# Substitutions in a minibinder against a bacterial antitoxin domain protein

The target is a bacterial Antitoxin Xre/MbcA/ParS-like toxin-binding domain-containing protein.

Target sequence: MNLEQCYSSDEVWKYFVKIAKHEIASAAFNTNKSILDKLKRKLKKHNDIAYVAYYLLYNDSINWIERRIPALDNLMPIECLASEELTNRLREVLLRTPL

Starting binder sequence: MRELLRKVRKVPQPEVFELLAHLVYVLITAEEHTPEEVTKEANELIAKLLEYKNDPQAAEAVRATVEMARKVIGEVNS

Predicted structure:
């Protein structure tokens, strides 16, 4: 698999993943581990995406990944995992789209 | 924190977005570092971010993030 390097997006994404993981680990966030683990499985172990989606959407994240999303040209987030390009598109939507 | 990140995510300039995300990470992990480390790193990022304080697309996020950073700096040095 070719490593895709989006210049500013990769660095921003990495900070966002770190922020999401840190917040999800805190007791105050009250993480539902069962939902988070299911989310990781459905996202084919793209755990970076799972953490960011859970942080932004909490329990609705599990439904959101199977919903057709206008910002993704009406693809479902899980369909984006078919290619690196679409996966990066999903990451950008999570970074930028108001949810 | 989530409200702050909502403002940060609206900033269209990738370089400013990166600086903001970096500063937020420093702030949320402040308790894992010495006051000297937090103050130095946060102040360096504040200085860079203040160059954008009058940019209409970034100003709200910069102001909010710098305000929180200064509060955290005050807290770690109290």
């Amino acid at each position: 698999m070719n490593l895709e390097q989006c210049y500013s997006s990769d660095e921003v994404w990495k900070y966002f993943v770190k922020i999401a993981k840190h917040e999800i680990a805190s007791a105050a966030f009250n993480t539902n581990k069962s939902i988070l683990d299911k989310l990781k499985r459905k996202l084919k172990k793209h755990n970076d995406i799972a953490y960011v989606a859970y942080y932004l959407l909490y329990n609705d994240s599990i439904n959101w990944i199977e919903r057709r999303i206008p910002a993704l040209d009406n693809l479902m987030p899980i369909e984006c995992l078919a290619s690196e390009e679409l996966t990066n598109r999903l990451r950008e939507v999570l970074l930028r789209t108001p949810l | 924190m989530r409200e702050l990140l909502r403002k940060v995510r609206k900033v269209p300039q990738p370089e400013v977005f990166e600086l903001l995300a970096h500063l937020v990470y420093v702030l949320i992990t402040a308790e894992e570092h010495t006051p000297e480390e937090v103050t130095k790193e946060a102040n360096e990022l504040i200085a860079k971010l203040l160059e954008y304080k009058n940019d209409p697309q970034a100003a709200e996020a910069v102001r909010a993030t710098v305000e929180m950073a200064r509060k955290v700096i005050g807290e770690v040095n109290s």

Every structure and every effect on binding here is a computer's prediction about the interface, not a measurement.

## The binder's helices opposite target Phe16 and Val12

The first candidate puts tryptophan in place of Leu5 and tyrosine in place of Pro14. Leu5, on the binder's first helix, rests against target Phe16, Ile19 and Tyr55, while Pro14, on the second, only grazes target Ser8 and Val12. Probably, the pair leaves the binder holding the target less tightly, so the starting sequence remains the working design. Tyr14 gains a hydrogen bond to the backbone of target Ser8, but Trp5 keeps only Phe16 of leucine's partners. The large indole may fit poorly, though either substitution could be responsible.

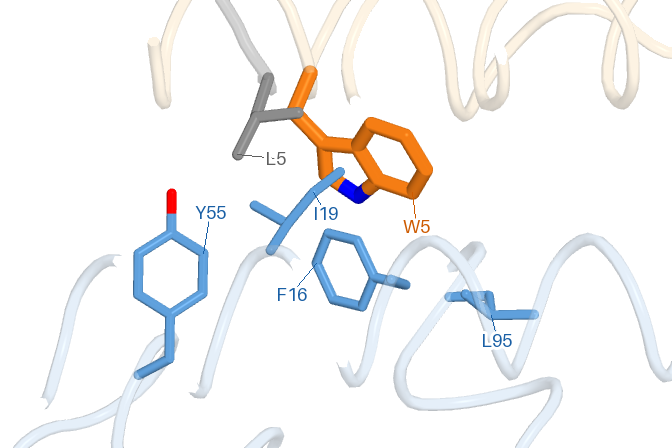
Tryptophan (orange) in place of binder Leu5 (gray), with target Phe16, Ile19, Tyr55 and Leu95 in blue. Dashes in these pictures mark polar contacts in a single prediction; the text follows the consensus of the predictions, so the two can differ.

Next come valine in place of Arg9 and tryptophan in place of Phe17. Arg9 lies against target Phe16, hydrogen-bonds to the backbone of target Leu94, Leu95 and Thr97, and bonds through its own backbone to target Arg96. Phe17 touches target Val12, Phe16, Leu95 and Arg96. When evaluated, these substitutions hurt predicted binding badly and are dropped. Val9 retains only target Phe16, and Trp17 only target Val12 and Leu95. Thinner contact with the target's C-terminal stretch, at both positions together, may explain the loss.

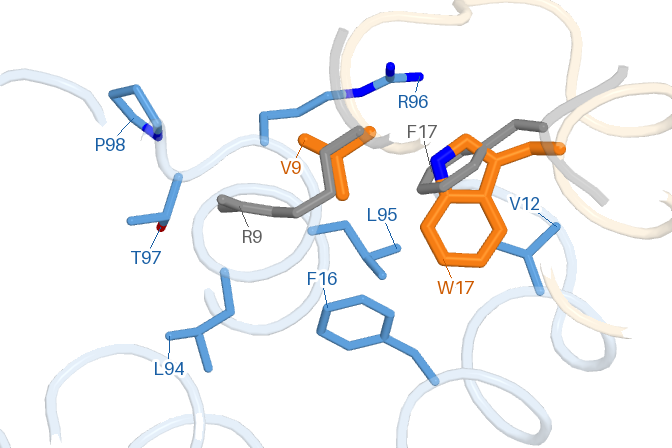
Valine in place of binder Arg9 and tryptophan in place of Phe17, with target Val12, Phe16 and Leu94 through Pro98.

## Along the second helix, between target His22 and Val12

Serine in place of Thr29 removes a methyl group from a binder residue that leans on target His22. Once it is introduced, the design becomes a tighter binder in the prediction, and Ser29 enters the working design. Serine hardly reaches target His22. Elsewhere, binder Phe17 loses its packing with target Phe16, as does binder Ala21 with target Tyr15. These lost contacts do not explain the gain.

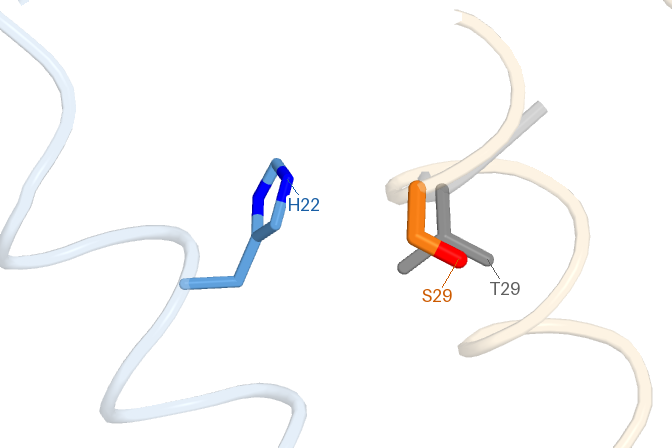
Serine in place of binder Thr29, beside target His22.

Aspartate in place of Phe17 replaces a ring that now contacts target Val12, Leu95 and Arg96. It makes computed binding weaker, and Phe17 stays. Asp17 reaches only target Val12, and the backbones of binder Arg9 and Val11 lose their hydrogen bonds to target Arg96, although binder Arg6 picks up target Leu99. A likely cost is moving a carboxylate out of water and into largely nonpolar surroundings.

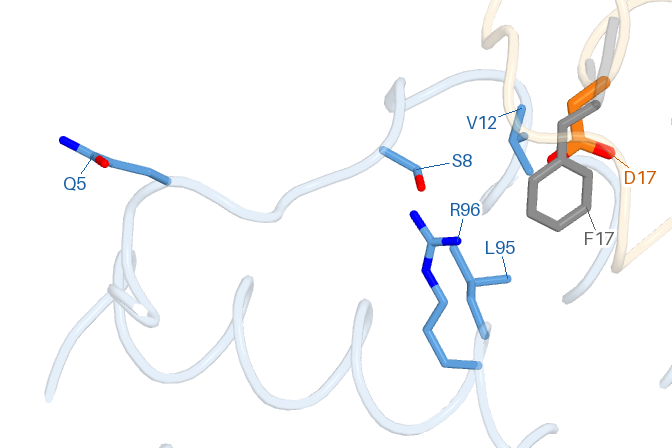
Aspartate in place of binder Phe17, with target Val12, Leu95 and Arg96.

Valine in place of Ile28 shortens a residue that sits against target Ile19 and His22 and hydrogen-bonds to that histidine through its backbone. This probably leaves the binder holding on about as tightly, by the prediction, and the working design is unchanged. Val28 keeps its interactions with target His22 but gives up target Ile19, while binder Phe17 and Ala21 regain their earlier packing. The reach from position 28 to Ile19 therefore seems dispensable, or easily offset.

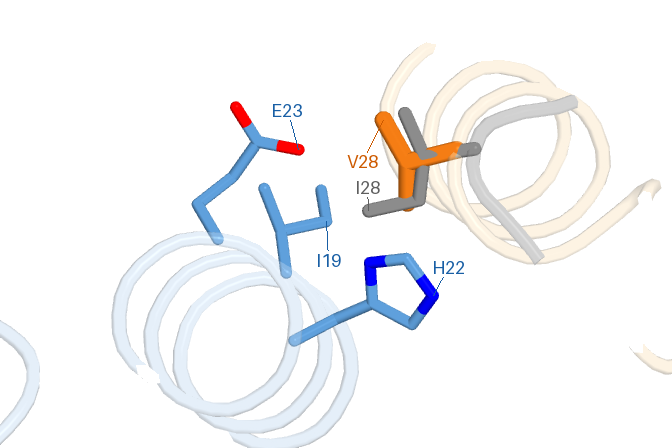
Valine in place of binder Ile28, with target Ile19, His22 and Glu23.

## The target's C-terminal backbone and its helix from Val12 to Glu23

Another candidate combines tyrosine in place of Arg9 with lysine in place of Ile28. The arginine meets target Phe16 and the stretch from Leu94 to Thr97, and the isoleucine meets target Ile19 and His22. On evaluation, the combination hurts predicted binding severely and is set aside. The binder cannot be placed reliably on the target, so there are no new contacts to interpret, and neither substitution can be singled out.

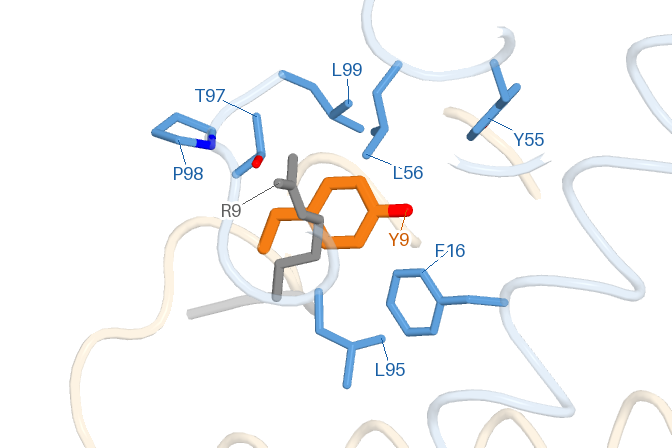
Tyrosine in place of binder Arg9, with target residues including Phe16, Leu95 and Thr97.

Histidine in place of Phe17 comes with glycine in place of Ala21. Phe17 contacts target Val12, Leu95 and Arg96, whereas Ala21 just brushes target Tyr15 and Ile19. With both introduced, the design is expected to be a weaker binder, and neither is kept. His17 still meets target Val12 and Leu95, and Gly21 remains marginal to the interface. Histidine is more polar than phenylalanine, and glycine tends to destabilize helices, so either could contribute.

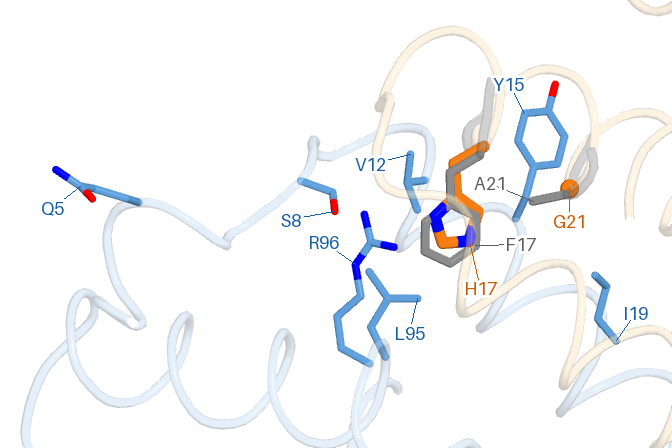
Histidine in place of binder Phe17 and glycine in place of Ala21, with target Val12, Tyr15, Ile19, Leu95 and Arg96.

Glutamate in place of Ile28 puts an acid where a hydrocarbon side chain lies on target Ile19 and His22. It makes modelled binding weaker, so Ile28 stays. Glu28 still touches both residues, but it also comes close to target Glu23. Repulsion between the negative charges is a plausible cause, especially since uncharged valine is tolerated with less contact.

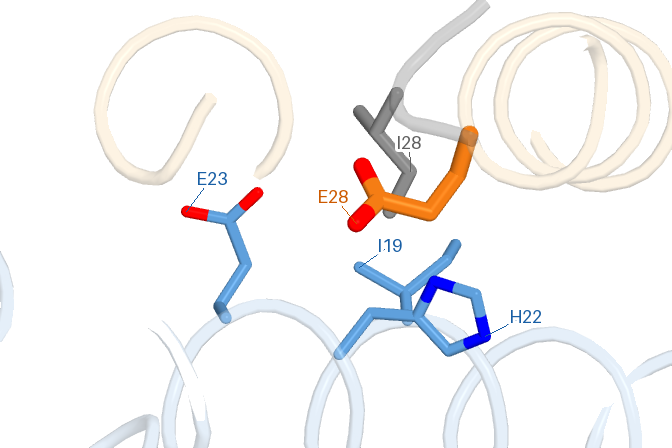
Glutamate in place of binder Ile28, with target Ile19, His22 and Glu23.

Methionine in place of Arg9 is paired with leucine in place of Val11, a binder loop residue. Both original residues bond through their backbones to target Arg96, and Arg9 also engages target Phe16 and the backbone of Leu94, Leu95 and Thr97. The pair is predicted to leave the binder attached far less tightly and is discarded. Leu11 preserves its backbone bond. Met9 lies against target Phe16, Thr97 and Leu99 but makes none of arginine's hydrogen bonds, and in this setting its packing may be too little compensation.

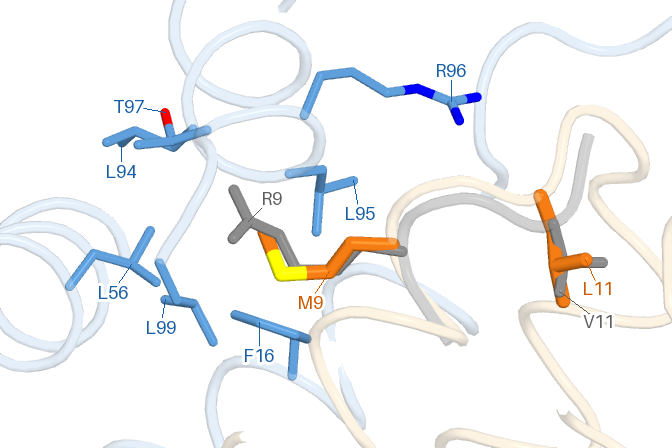
Methionine in place of binder Arg9 and leucine in place of Val11, with target Phe16, Leu94 through Thr97, and Leu99.

The next candidate has leucine in place of both Phe17 and Ala21. The ring touches target Val12, Leu95 and Arg96, while the alanine scarcely reaches target Tyr15 and Ile19. When evaluated, the pair helps predicted binding greatly, and both leucines join Ser29 in the working design. Leu17 contacts only target Val12, but Leu21 spans target Val12, Phe16 and Ile19. Binder Pro14 also settles against target Ser8, and binder Glu18 trades target Val12 for Tyr15. Leu21 plausibly fills a hydrophobic space that alanine leaves open, with Leu17 keeping the neighboring site nonpolar. Neither is tested alone, so the credit belongs to the pair.

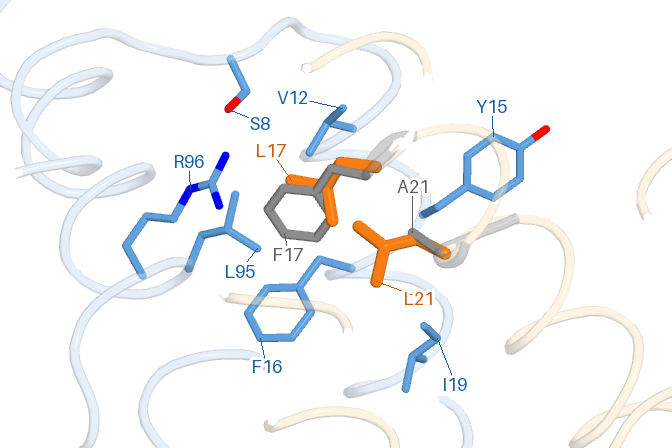
Leucines in place of binder Phe17 and Ala21, with target Val12, Tyr15, Phe16, Ile19 and Leu95.

## Around target Tyr55, Ile19 and Tyr15

Proline in place of Arg2 removes a side chain that lies along target Tyr55 and hydrogen-bonds to its backbone and to target Tyr58. Once it is introduced, the design is predicted to be neither a tighter nor a weaker binder, and Arg2 is retained. Pro2 has no lasting contact with the target. Arginine's bonds may be worth little here, as often happens when water competes for polar groups near a chain end.

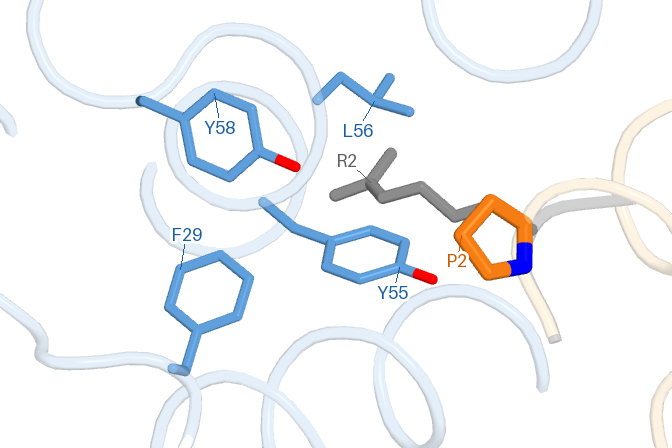
Proline in place of binder Arg2, with target Phe29, Tyr55, Leu56 and Tyr58.

Glutamine in place of Ile28 alters a residue that now touches target Ile19, His22 and Glu23. It makes computed binding essentially no different, and the working design keeps isoleucine. Gln28 stays against target Ile19 and His22 and hydrogen-bonds to the Ile19 backbone and to Glu23. An amide can donate a hydrogen bond where glutamate presents a like charge, which supports the idea that charge matters more here than polarity.

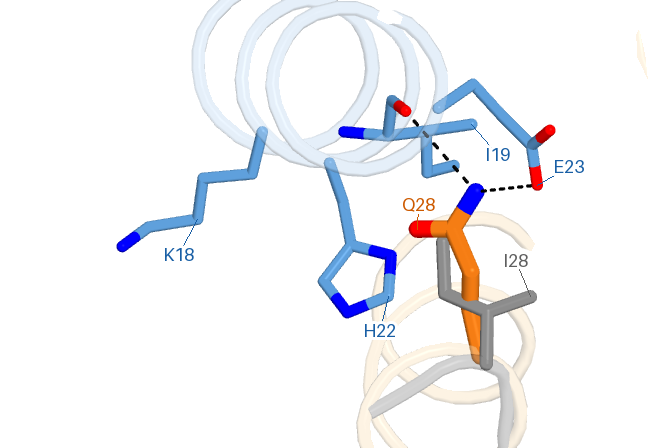
Glutamine in place of binder Ile28, with target Lys18, Ile19, His22 and Glu23.

Serine in place of Val24 arrives with leucine in place of Gln57. Val24 rests on target Ile19, while Gln57, in a binder loop, has no consistent target partner. The pair probably leaves predicted binding about as tight as before and is not carried forward. Ser24 only skims target Ile19, and Leu57 finds no partner either. Valine's contribution may be small because binder Leu21, Tyr25 and Ile28 also cover Ile19.

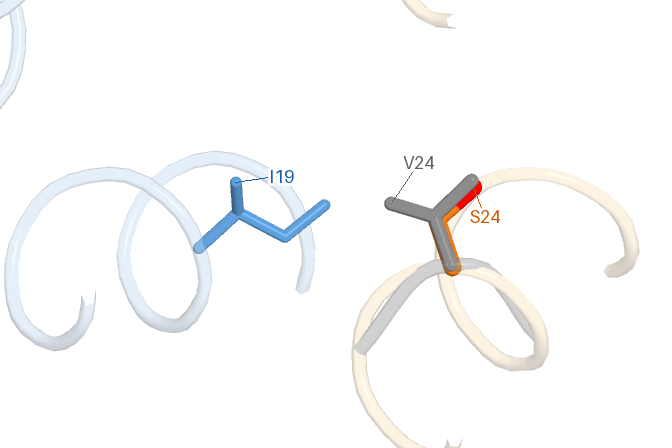
Serine in place of binder Val24, beside target Ile19.

Tyrosine in place of the binder's own His22 changes a ring that both touches and hydrogen-bonds to target Tyr15. On evaluation, it neither helps nor hurts modelled binding, so the histidine stays. Tyr22 keeps the packing without the hydrogen bond, suggesting that ring contact is enough at this position.

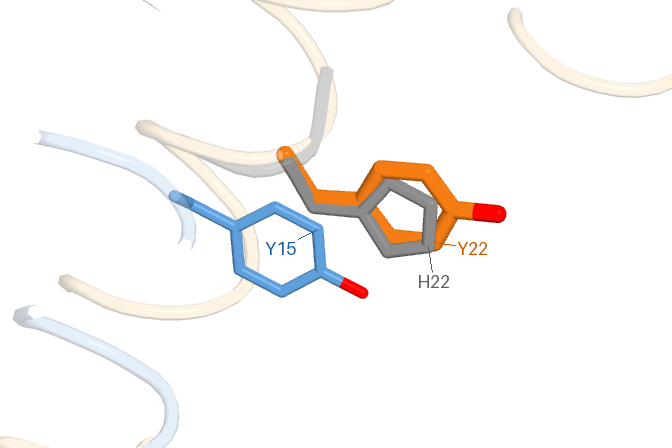
Tyrosine in place of binder His22, beside target Tyr15.

Arginine in place of Lys10 accompanies phenylalanine in place of Tyr25. Lys10 makes only glancing contact with target Leu3 and Arg96, and Tyr25 lies across target Lys18, Ile19 and His22. With both introduced, the design is expected to bind neither more nor less tightly, and neither is adopted. Each new residue repeats its predecessor's contacts, so the hydroxyl of binder Tyr25 appears to add little.

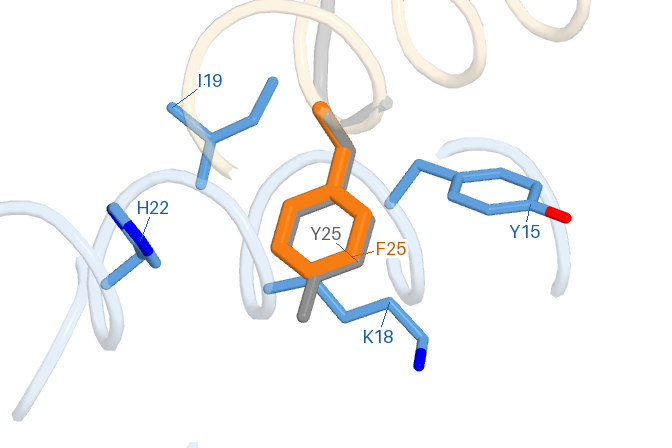
Phenylalanine in place of binder Tyr25, with target Tyr15, Lys18, Ile19 and His22.

## The surface around target Phe16 and Leu95

Tyrosine in place of Arg2 is combined with leucine in place of Arg9. Arg2 engages target Tyr55 and Tyr58, while Arg9 now lies against target Phe16 and Leu95 and hydrogen-bonds along Leu94 to Thr97. Together they make predicted binding little different, and both arginines remain in the working design. Tyr2 preserves the old contacts and adds target Leu99, whose backbone also gains a hydrogen bond from binder Arg6. Leu9 keeps the packing and the backbone bond to target Arg96 but loses the side-chain hydrogen bonds. Arginine is thus not indispensable at position 9. Leucine's fit, the added contacts or the presence of binder Leu17 and Leu21 may make up for it.

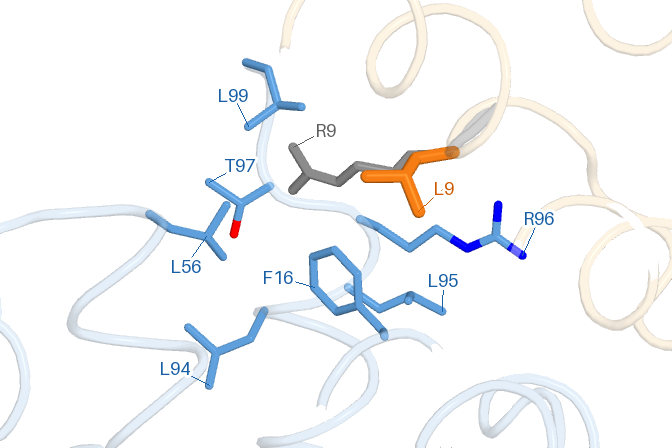
Leucine in place of binder Arg9, with target Phe16, Leu56, Leu94 through Thr97, and Leu99.

Phenylalanine in place of Leu21 is paired with serine in place of Val24. Leu21 contacts target Val12, Phe16 and Ile19, and Val24 also meets Ile19. The prediction is that the pair leaves the binder holding less tightly, so the working design stands. Phe21 adds target Tyr15 and Leu95 to leucine's partners, and Ser24 hardly meets Ile19. Meanwhile, binder Arg9 loses its packing with target Phe16 and Leu95, and binder Pro14 with target Ser8. Because Ser24 is tolerated alongside Leu57, the ring is the likelier cause, perhaps by crowding its neighbors off the target.

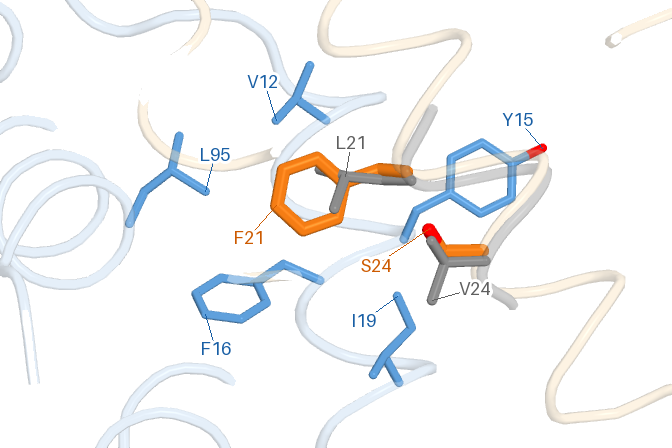
Phenylalanine in place of binder Leu21 and serine in place of Val24, with target Val12, Tyr15, Phe16, Ile19 and Leu95.

## The whole interface

The best design of the series carries Leu17, Leu21 and Ser29. Its interface is modelled with confidence, and it is predicted to bind far better than the starting sequence.

Final binder sequence: MRELLRKVRKVPQPEVLELLLHLVYVLISAEEHTPEEVTKEANELIAKLLEYKNDPQAAEAVRATVEMARKVIGEVNS

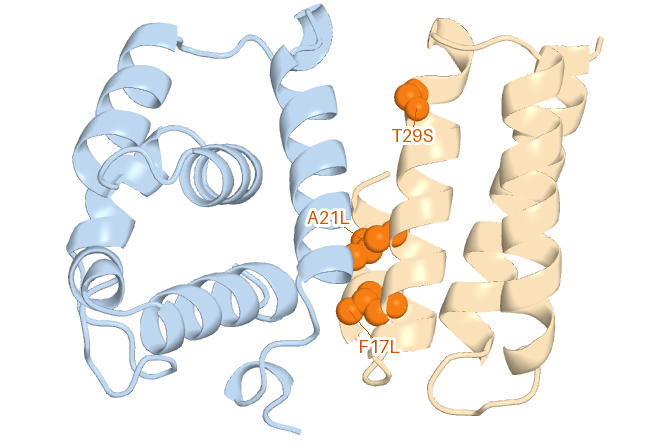
The whole final complex, with the target in pale blue, the binder in pale orange and the side chains that differ from the start as orange spheres.

The predictions favor a binder that covers target Val12, Phe16 and Ile19 with medium-sized nonpolar side chains, above all leucines at binder positions 17 and 21 together, supported by Leu5. Aspartate at 17 is disfavored. So are the candidates with tryptophan at 5, histidine or tryptophan at 17, or glycine or phenylalanine at 21, though each of those carries another substitution.

At binder position 9, arginine is the safest predicted choice, since it packs on target Phe16 and bonds to the target's C-terminal backbone. Candidates with valine, tyrosine or methionine there fare far worse, again with other changes, while leucine is tolerated alongside Tyr2 in the final background. Facing target His22 and Glu23, the predictions favor an uncharged residue at binder position 28, whether isoleucine, valine or glutamine, and serine over threonine at 29. Glutamate at 28 is best avoided. Binder positions 22 and 25 accept the alternative rings tried, and positions 2, 10, 24 and 57 appear to leave room for variation.